Q: The target is the dual-action ribosomal maturation protein DarP: MLDPVNEQPEKPSKTRRKKDMIALQKLGETLVNLPKSQLAKIPVPDELLEAVTVARSLKDHEAKRRQFQYIGKIMREIDPEPIKAALRKIESNSEANTVQFHQAEQWREKLIANGDDALQELLGIYPQLDRQSMRQLIRKAQYDRAHTKNSGAATMLFRCVRELLDN

The starting minibinder is: SEAEAEAEAEEEVASMTQKQLEDLLFALQEELAEVRKEGSGEEEQREMRIIRVKMRAVFERLQQM

A model of the two together, with the target as the first chain:
């Protein structure tokens, strides 16, 4: 027997409320452990920011855990979604930067190993790249590797690729 | 009275252990929350500034340890 559409929200059970409180405490722990520059990008209400600041000054682990519980209580009084959204953006940017670094390393090695074939592949992805400048860097990096020299060409090649990936 | 509170707090925290400082910080945090519940008028704001001055003294002392 199918019920009609219920537009009224159901009250969460005690078990669900406890899980929600634990999740909010974990979110608060995340805020305390962020670098200060990243924390500054998150829309933290003043009372929460004060509590986070207290937690960051505590050295004893049990004192910090007590403070995390207090932060959790504050978080029940606010809408956590703006904070969650900002954290997702920070985490996505951090993961993207790591991926770009490894992709640039892989492209550098591919370009040195395969020369013009790899450059043509890269051009297919980034038609705007400076083909002549890139070919000169690739040739110089190939020469350096073949002769056990370090002119900085491989480093410059990495930087050029990284700038392309940053677009 | 903020100057008196600052001087008193700086003297008090100078001889405290880390545990005592952490306990004091928790007590000050609770006091701040209670004043915030009383309202947002001039009296409450003044009381909160005094509590924050004391908390700053505790923060600075904890950083030195």
């Amino acid at each position: 027997m199918l019920d009609p559409v219920n537009e009224q929200p159901e009250k969460p059970s005690k078990t669900r409320r406890k899980k929600d409180m634990i999740a909010l405490q974990k979110l608060g722990e995340t805020l305390v452990n962020l670098p200060k520059s990243q924390l500054a990008k998150i829309p933290v209400p003043d009372e929460l920011l004060e509590a986070v600041t207290v937690a960051r000054s505590l050295k004893d682990h049990e004192a910090k855990r007590r403070q995390f519980q207090y932060i959790g209580k504050i978080m029940r009084e606010i809408d956590p979604e703006p904070i969650k959204a900002a954290l997702r953006k920070i985490e996505s940017n951090s993961e993207a930067n790591t991926v770009q670094f490894h992709q640039a390393e892989q492209w550098r090695e591919k370009l040195i190993a395969n020369g013009d074939d790899a450059l043509q592949e890269l051009l297919g992805i980034y038609p705007q790249l400076d083909r002549q400048s890139m070919r000169q860097l690739i040739r110089k990096a190939q020469y350096d590797r073949a002769h056990t020299k370090n002119s900085g060409a491989a480093t410059m090649l990495f930087r050029c690729v990284r700038e392309l990936l940053d677009n | 009275s903020e100057a008196e509170a600052e001087a008193e707090a700086e003297e008090e925290v100078a001889s405290m252990t880390q545990k005592q400082l952490e306990d004091l910080l928790f007590a000050l945090q609770e006091e701040l929350a209670e004043v915030r519940k009383e309202g947002s008028g001039e009296e409450e704001q003044r009381e909160m500034r005094i509590i924050r001055v004391k908390m700053r003294a505790v923060f600075e002392r904890l950083q030195q340890m």

A: All structures and effects on binding here are computed predictions, not measurements.

Q: In the binder, Glu30 forms a salt bridge with target Arg66, and Ala33 grazes target Tyr70. Would Glu30→Met with Ala33→Arg loosen its grip?

A: No, the predicted grip tightens, and this design becomes the parent for further substitutions. Met30 and Arg33 both lie against target Tyr70, and Arg33 bridges to target Glu47 and Glu77, despite the target's like-charged Lys73 nearby. Binder Asp23 takes over the bridge to target Arg66. Covering the ring and pairing charges may both help, but neither substitution can be credited alone.

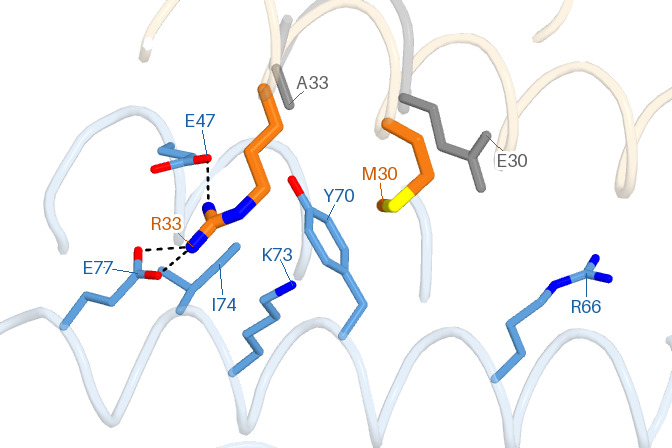
Glu30→Met and Ala33→Arg, old side chains gray and new orange, with target Glu47, Arg66, Tyr70, Lys73 and Glu77 in blue. Only one of the repeated predictions is pictured each time, with dashes for its possible hydrogen bonds; only those that persist from model to model count as bonds in the text.

Q: Binder Phe26 rests against target Arg66 and Tyr70. Does Phe26→Tyr bind less well than the parent?

A: No, about as well in prediction, so the parent stays. Tyr26 keeps only the contact with target Arg66, and its hydroxyl appears to add nothing.

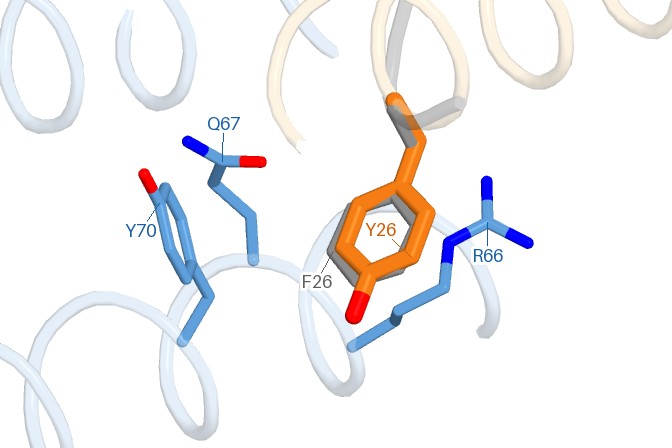
Phe26→Tyr beside target Arg66, Gln67 and Tyr70.

Q: Binder Met30 touches target Tyr70. Does binding rise after Met30→Ile?

A: No, computed binding stays flat. Isoleucine reaches the same ring, suggesting that another aliphatic side chain of similar size can serve.

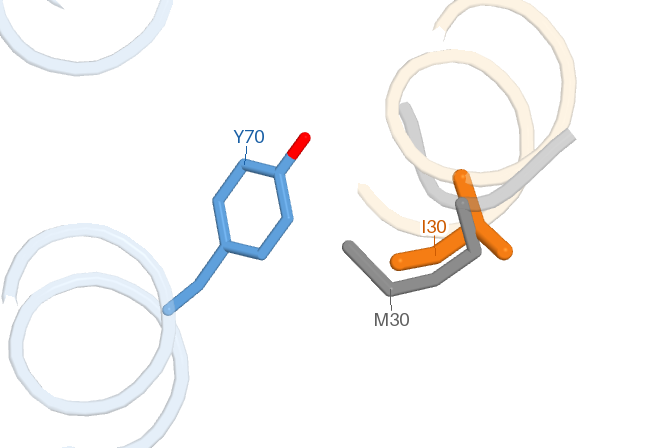
Met30→Ile beside target Tyr70.

Q: Binder Phe59 sits against target Thr53 and Ser57. Would Phe59→Tyr lose grip?

A: No, the modelled grip is much the same. Tyrosine keeps those contacts and reaches target Val54, hydrogen bonding to its backbone. That bond may only repay the cost of taking the hydroxyl out of water.

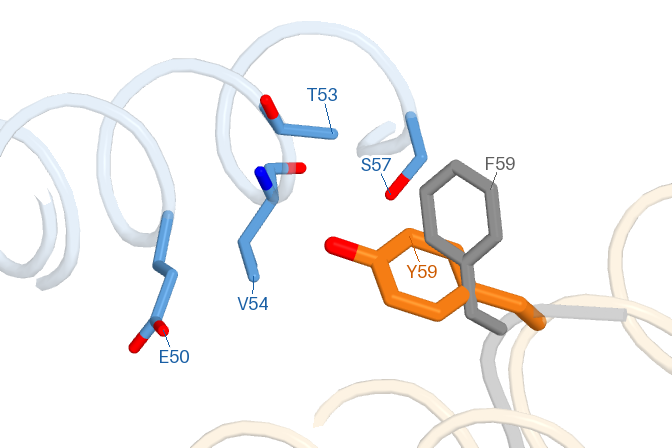
Phe59→Tyr with target Thr53, Val54 and Ser57.

Q: Back at binder Met30, next to target Tyr70, does Met30→Ser bind less well than the parent?

A: Yes, it is predicted to bind less well. Serine makes no lasting contact, and while binder Phe26 gains contacts, binder Gln18 and Glu22 lose some with the target's Leu58–Lys59 loop. Serine is probably too small and polar for this site.

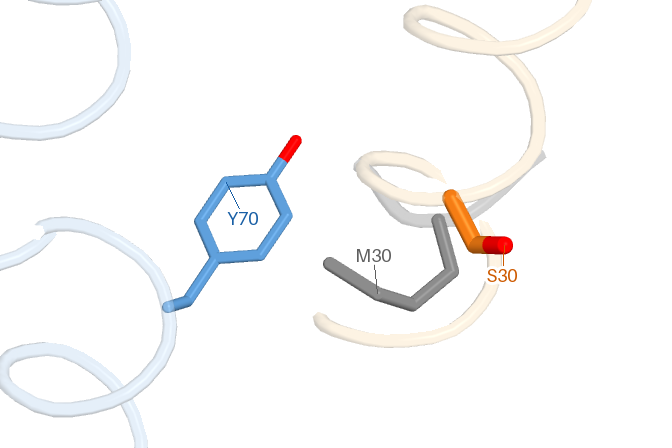
Met30→Ser beside target Tyr70.

Q: Binder Asp23 pairs with target Arg66. Does Asp23→Ser raise binding?

A: No, predicted binding holds level. Serine hardly reaches the arginine, so this salt bridge seems dispensable.

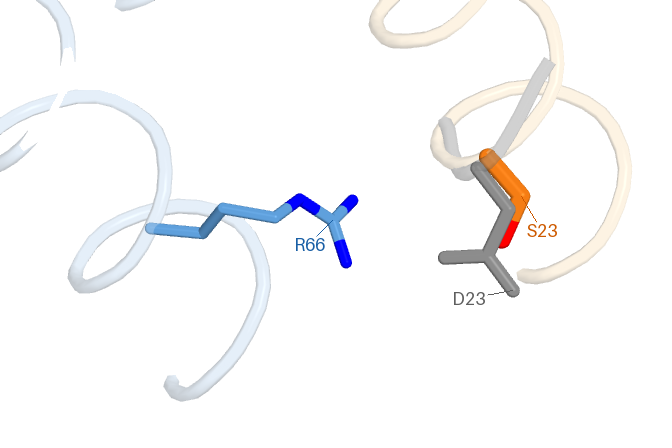
Asp23→Ser beside target Arg66.

Q: Binder Arg52 forms a salt bridge with target Glu50. Would Arg52→Gln loosen the grip?

A: No, the expected grip is about the same, though glutamine only brushes that glutamate. Water competes for charged groups, which may leave this pair worth little.

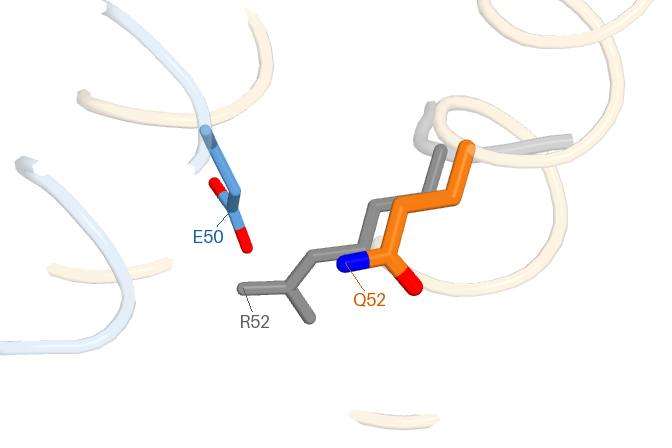
Arg52→Gln beside target Glu50.

Q: Does Met30→Phe, replacing the binder methionine that meets target Tyr70, bind less well?

A: Yes, far less well in prediction. Phe30 finds no stable contact, and binder Glu22 loses its hydrogen bonds to the backbone of target Lys59 and Asp60. A rigid, bulky ring may fit poorly and shift the helix, so hydrophobicity alone seems insufficient.

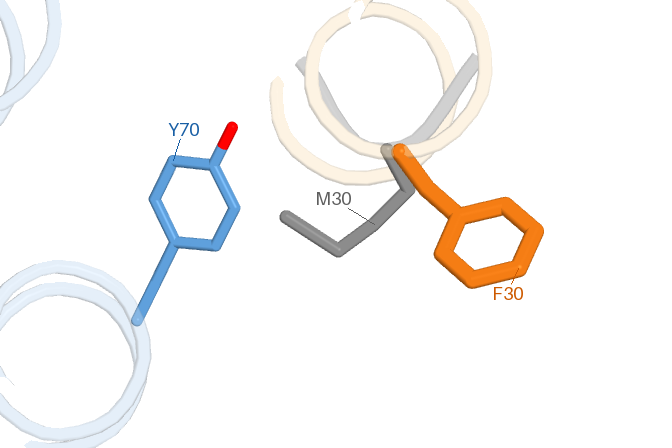
Met30→Phe beside target Tyr70.

Q: Binder Arg36 bridges to target Glu47 and Glu50, while binder Lys37 lies near the like-charged target Lys73. Does binding rise after Arg36→Asn with Lys37→Tyr?

A: No, it is computed to stay flat. Neither new residue keeps hold of the target. Lost attraction and relieved repulsion might cancel, or both positions may matter little.

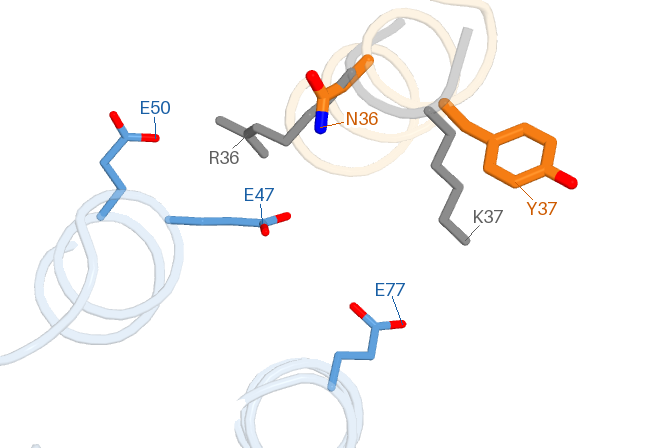
Arg36→Asn and Lys37→Tyr with target Glu47, Glu50 and Glu77.

Q: Binder Phe26 contacts target Arg66 and Tyr70, and binder Arg33 engages target Glu47, Glu77 and Tyr70. Would Phe26→Asp with Arg33→Lys cost grip?

A: Yes, the predicted grip loosens greatly. The binder cannot be placed reliably, so there are no contacts to interpret. Losing the aromatic surface or arginine's broad charged group could each be responsible.

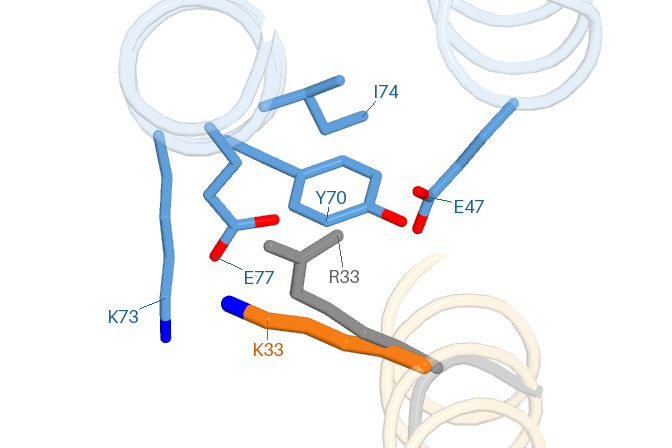
Arg33→Lys, overlaid on the parent's pose, with target Glu47, Tyr70 and Glu77.

Q: Binder Leu25 leans on target Val54. Does Leu25→Tyr bind less well than the parent?

A: No, it is modelled to bind about as well. Tyrosine meets the same valine. Changes elsewhere may balance out: binder Gln63 gains a hydrogen bond to target Ser57, for example, while binder Phe26 leaves target Tyr70.

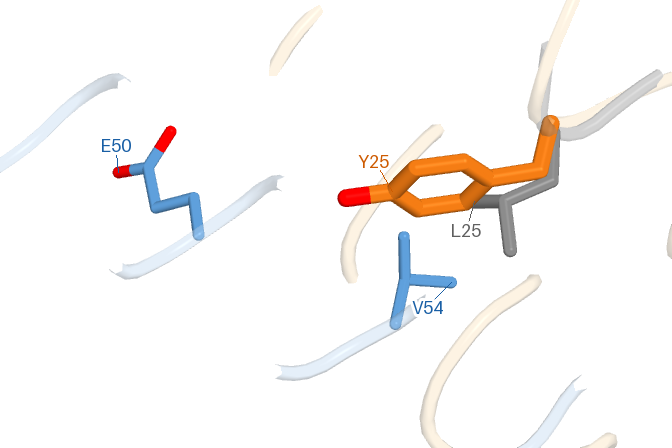
Leu25→Tyr with target Glu50 and Val54.

Q: Binder Glu22 touches target Leu58 and Ala63 and hydrogen bonds to the backbone of target Lys59 and Asp60. Binder Arg33 spans target Glu47, Tyr70 and Glu77. Does binding rise after Glu22→Tyr with Arg33→Phe?

A: No, predicted binding falls. Tyr22 lies along target Leu58, Asp60 and Ala63, and Phe33 along target Tyr70, Lys73, Ile74 and Glu77. The new contacts apparently fail to replace the loop hydrogen bonds and arginine's salt bridges, though the two substitutions cannot be judged separately.

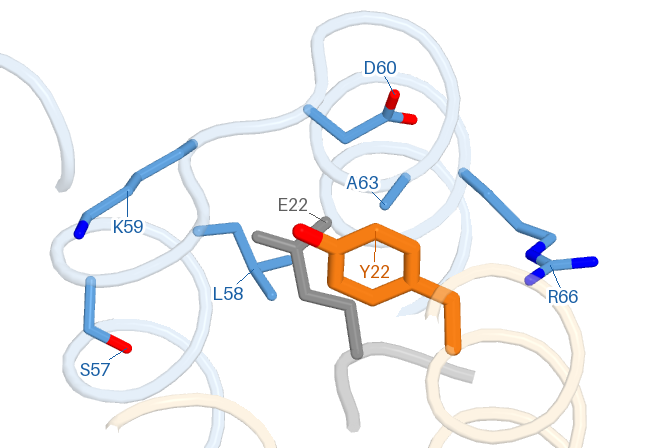
Glu22→Tyr with target Leu58, Lys59, Asp60 and Ala63.

Q: Binder Asp23 pairs with target Arg66, while binder Gln29 touches target Val54 and Tyr70 and hydrogen bonds to target Gln67. Would Asp23→Leu with Gln29→Ile lose grip?

A: Yes, the computed grip is far looser, and no trustworthy arrangement emerges. Since serine is tolerated at binder position 23, suspicion falls on Ile29, whose side chain cannot hydrogen bond, but Leu23 may contribute.

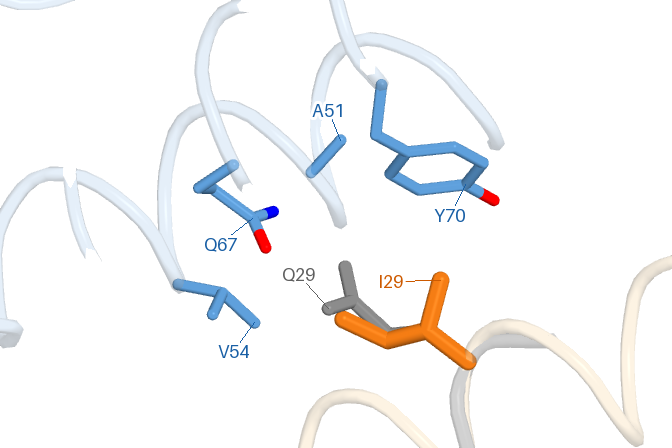
Gln29→Ile, overlaid on the parent's pose, with target Val54, Gln67 and Tyr70.

Q: Binder Ile50 has no lasting contact with the target. Does Ile50→Val bind less well?

A: No, about equally well in prediction. Valine also stays off the interface, which probably explains the indifference.

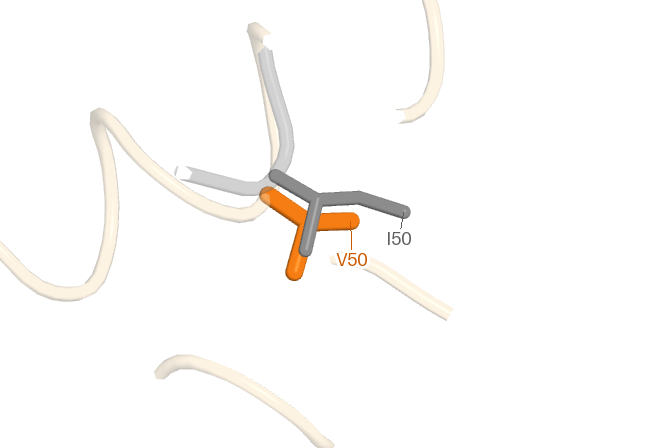
Ile50→Val, with no target residue close enough to draw.

Q: Binder Gln18 lies against target Lys59. Does Gln18→Met increase binding?

A: No, expected binding stays level. Methionine touches the same lysine, suggesting that this contact needs no amide.

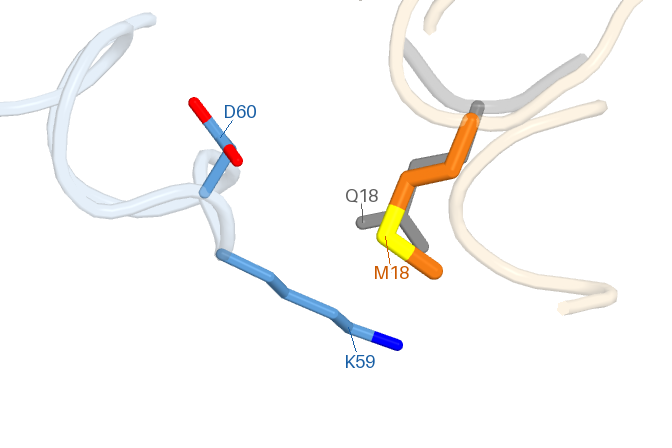
Gln18→Met with target Lys59 and Asp60.

Q: Would Phe26→Trp, changing the binder ring that meets target Arg66 and Tyr70, weaken the grip?

A: No, the modelled grip tightens, and this design becomes the parent. Trp26 keeps both partners, and binder Phe59 now reaches target Val54. The larger, electron-rich ring plausibly covers the arginine and tyrosine better.

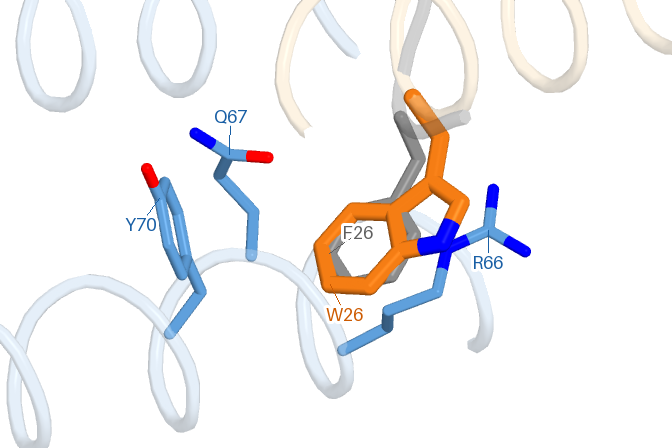
Phe26→Trp with target Arg66, Gln67 and Tyr70.

Q: Binder Asp23 still pairs with target Arg66, and binder Gln29 sits among target Val54, Gln67 and Tyr70. Does Asp23→Trp with Gln29→Trp bind less well than this parent?

A: Yes, predicted binding is far weaker, and the binder's placement is uncertain. Tryptophan may be too bulky for the glutamine's niche, although the effect of either substitution alone is unknown.

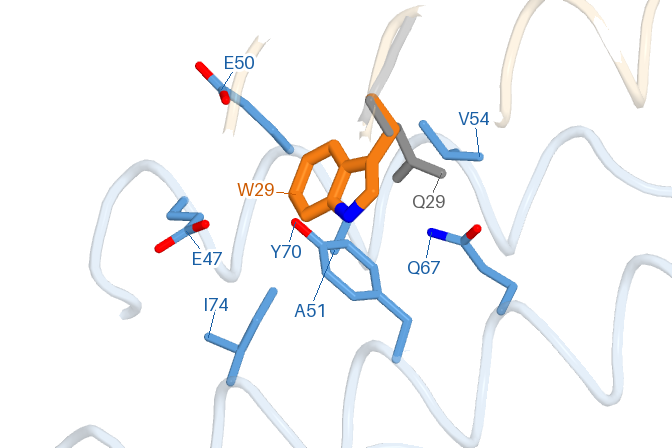
Gln29→Trp, overlaid on the parent's pose, with target Val54, Gln67 and Tyr70.

Q: Binder Phe59 covers target Thr53, Val54 and Ser57. Does binding rise after Phe59→Met?

A: Yes, computed binding rises, making this the new parent. Met59 touches the same residues, and binder Leu62 gains a backbone hydrogen bond with target Lys59. A flexible chain may follow this helix surface more closely than a ring can.

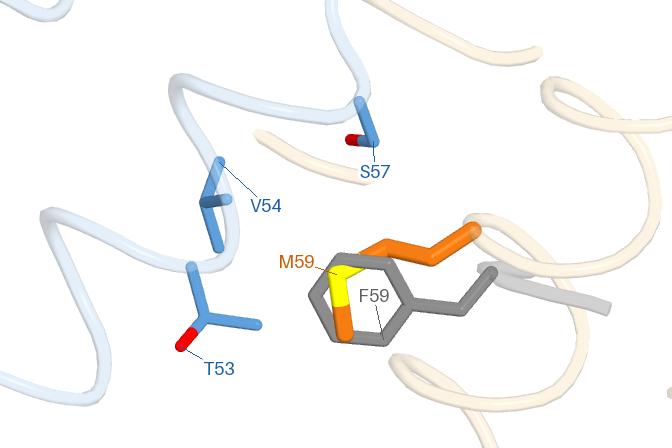
Phe59→Met with target Thr53, Val54 and Ser57.

Q: Binder Met30 still rests on target Tyr70. Would Met30→Leu loosen the grip?

A: No, the predicted grip is about the same, and the parent stays. Leucine only skims the tyrosine, so that contact alone does not explain which residues suit this position.

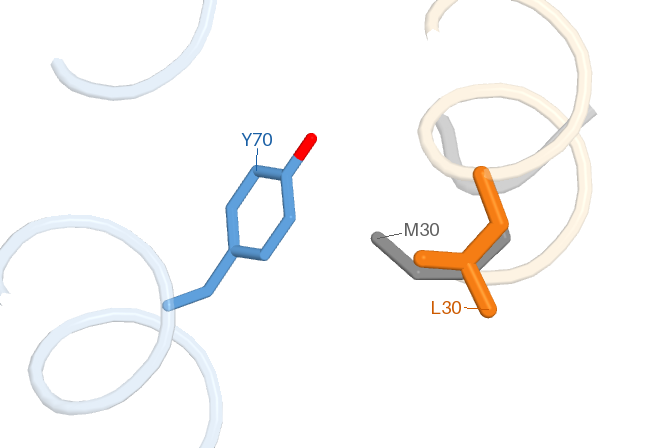
Met30→Leu beside target Tyr70.

Q: Which design comes out best overall?

A: The one carrying Phe26→Trp, Glu30→Met, Ala33→Arg and Phe59→Met, which has a confidently modelled interface and is predicted to bind far better than the start: SEAEAEAEAEEEVASMTQKQLEDLLWALQMELREVRKEGSGEEEQREMRIIRVKMRAVMERLQQM

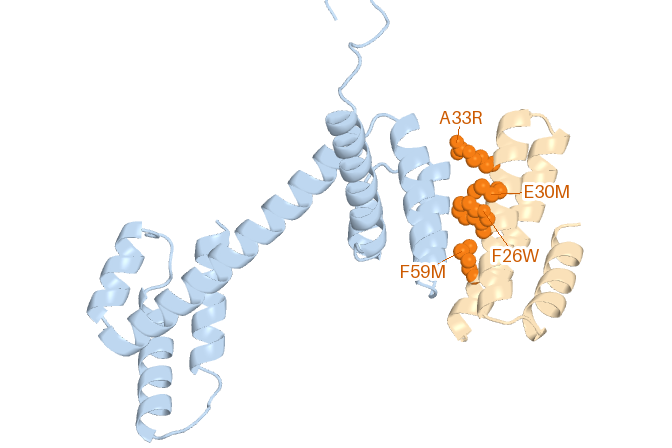
The final complex, target pale blue and binder pale orange, with side chains that differ from the start as orange spheres.

Q: What does this target want from a binder?

A: The predictions favor a binder whose second helix surrounds target Tyr70. That means a large aromatic at position 26, with tryptophan the best tried, and a medium aliphatic at 30, whether methionine, isoleucine or leucine. On the binder's third helix, they favor flexible methionine at 59, against target Thr53, Val54 and Ser57.

They also favor keeping binder Arg33 between target Glu47 and Glu77, binder Gln29 bonded to target Gln67, and binder Glu22 on the target loop's backbone, though that evidence comes from paired substitutions. Binder positions 18, 25, 36, 37, 50 and 52 tolerate the changes tried, as does 23 with serine.

The predictions argue against serine or phenylalanine at binder position 30, against combining Asp26 with Lys33 in the binder, and against trading its polar anchors at 22, 29 and 33 for hydrophobic bulk.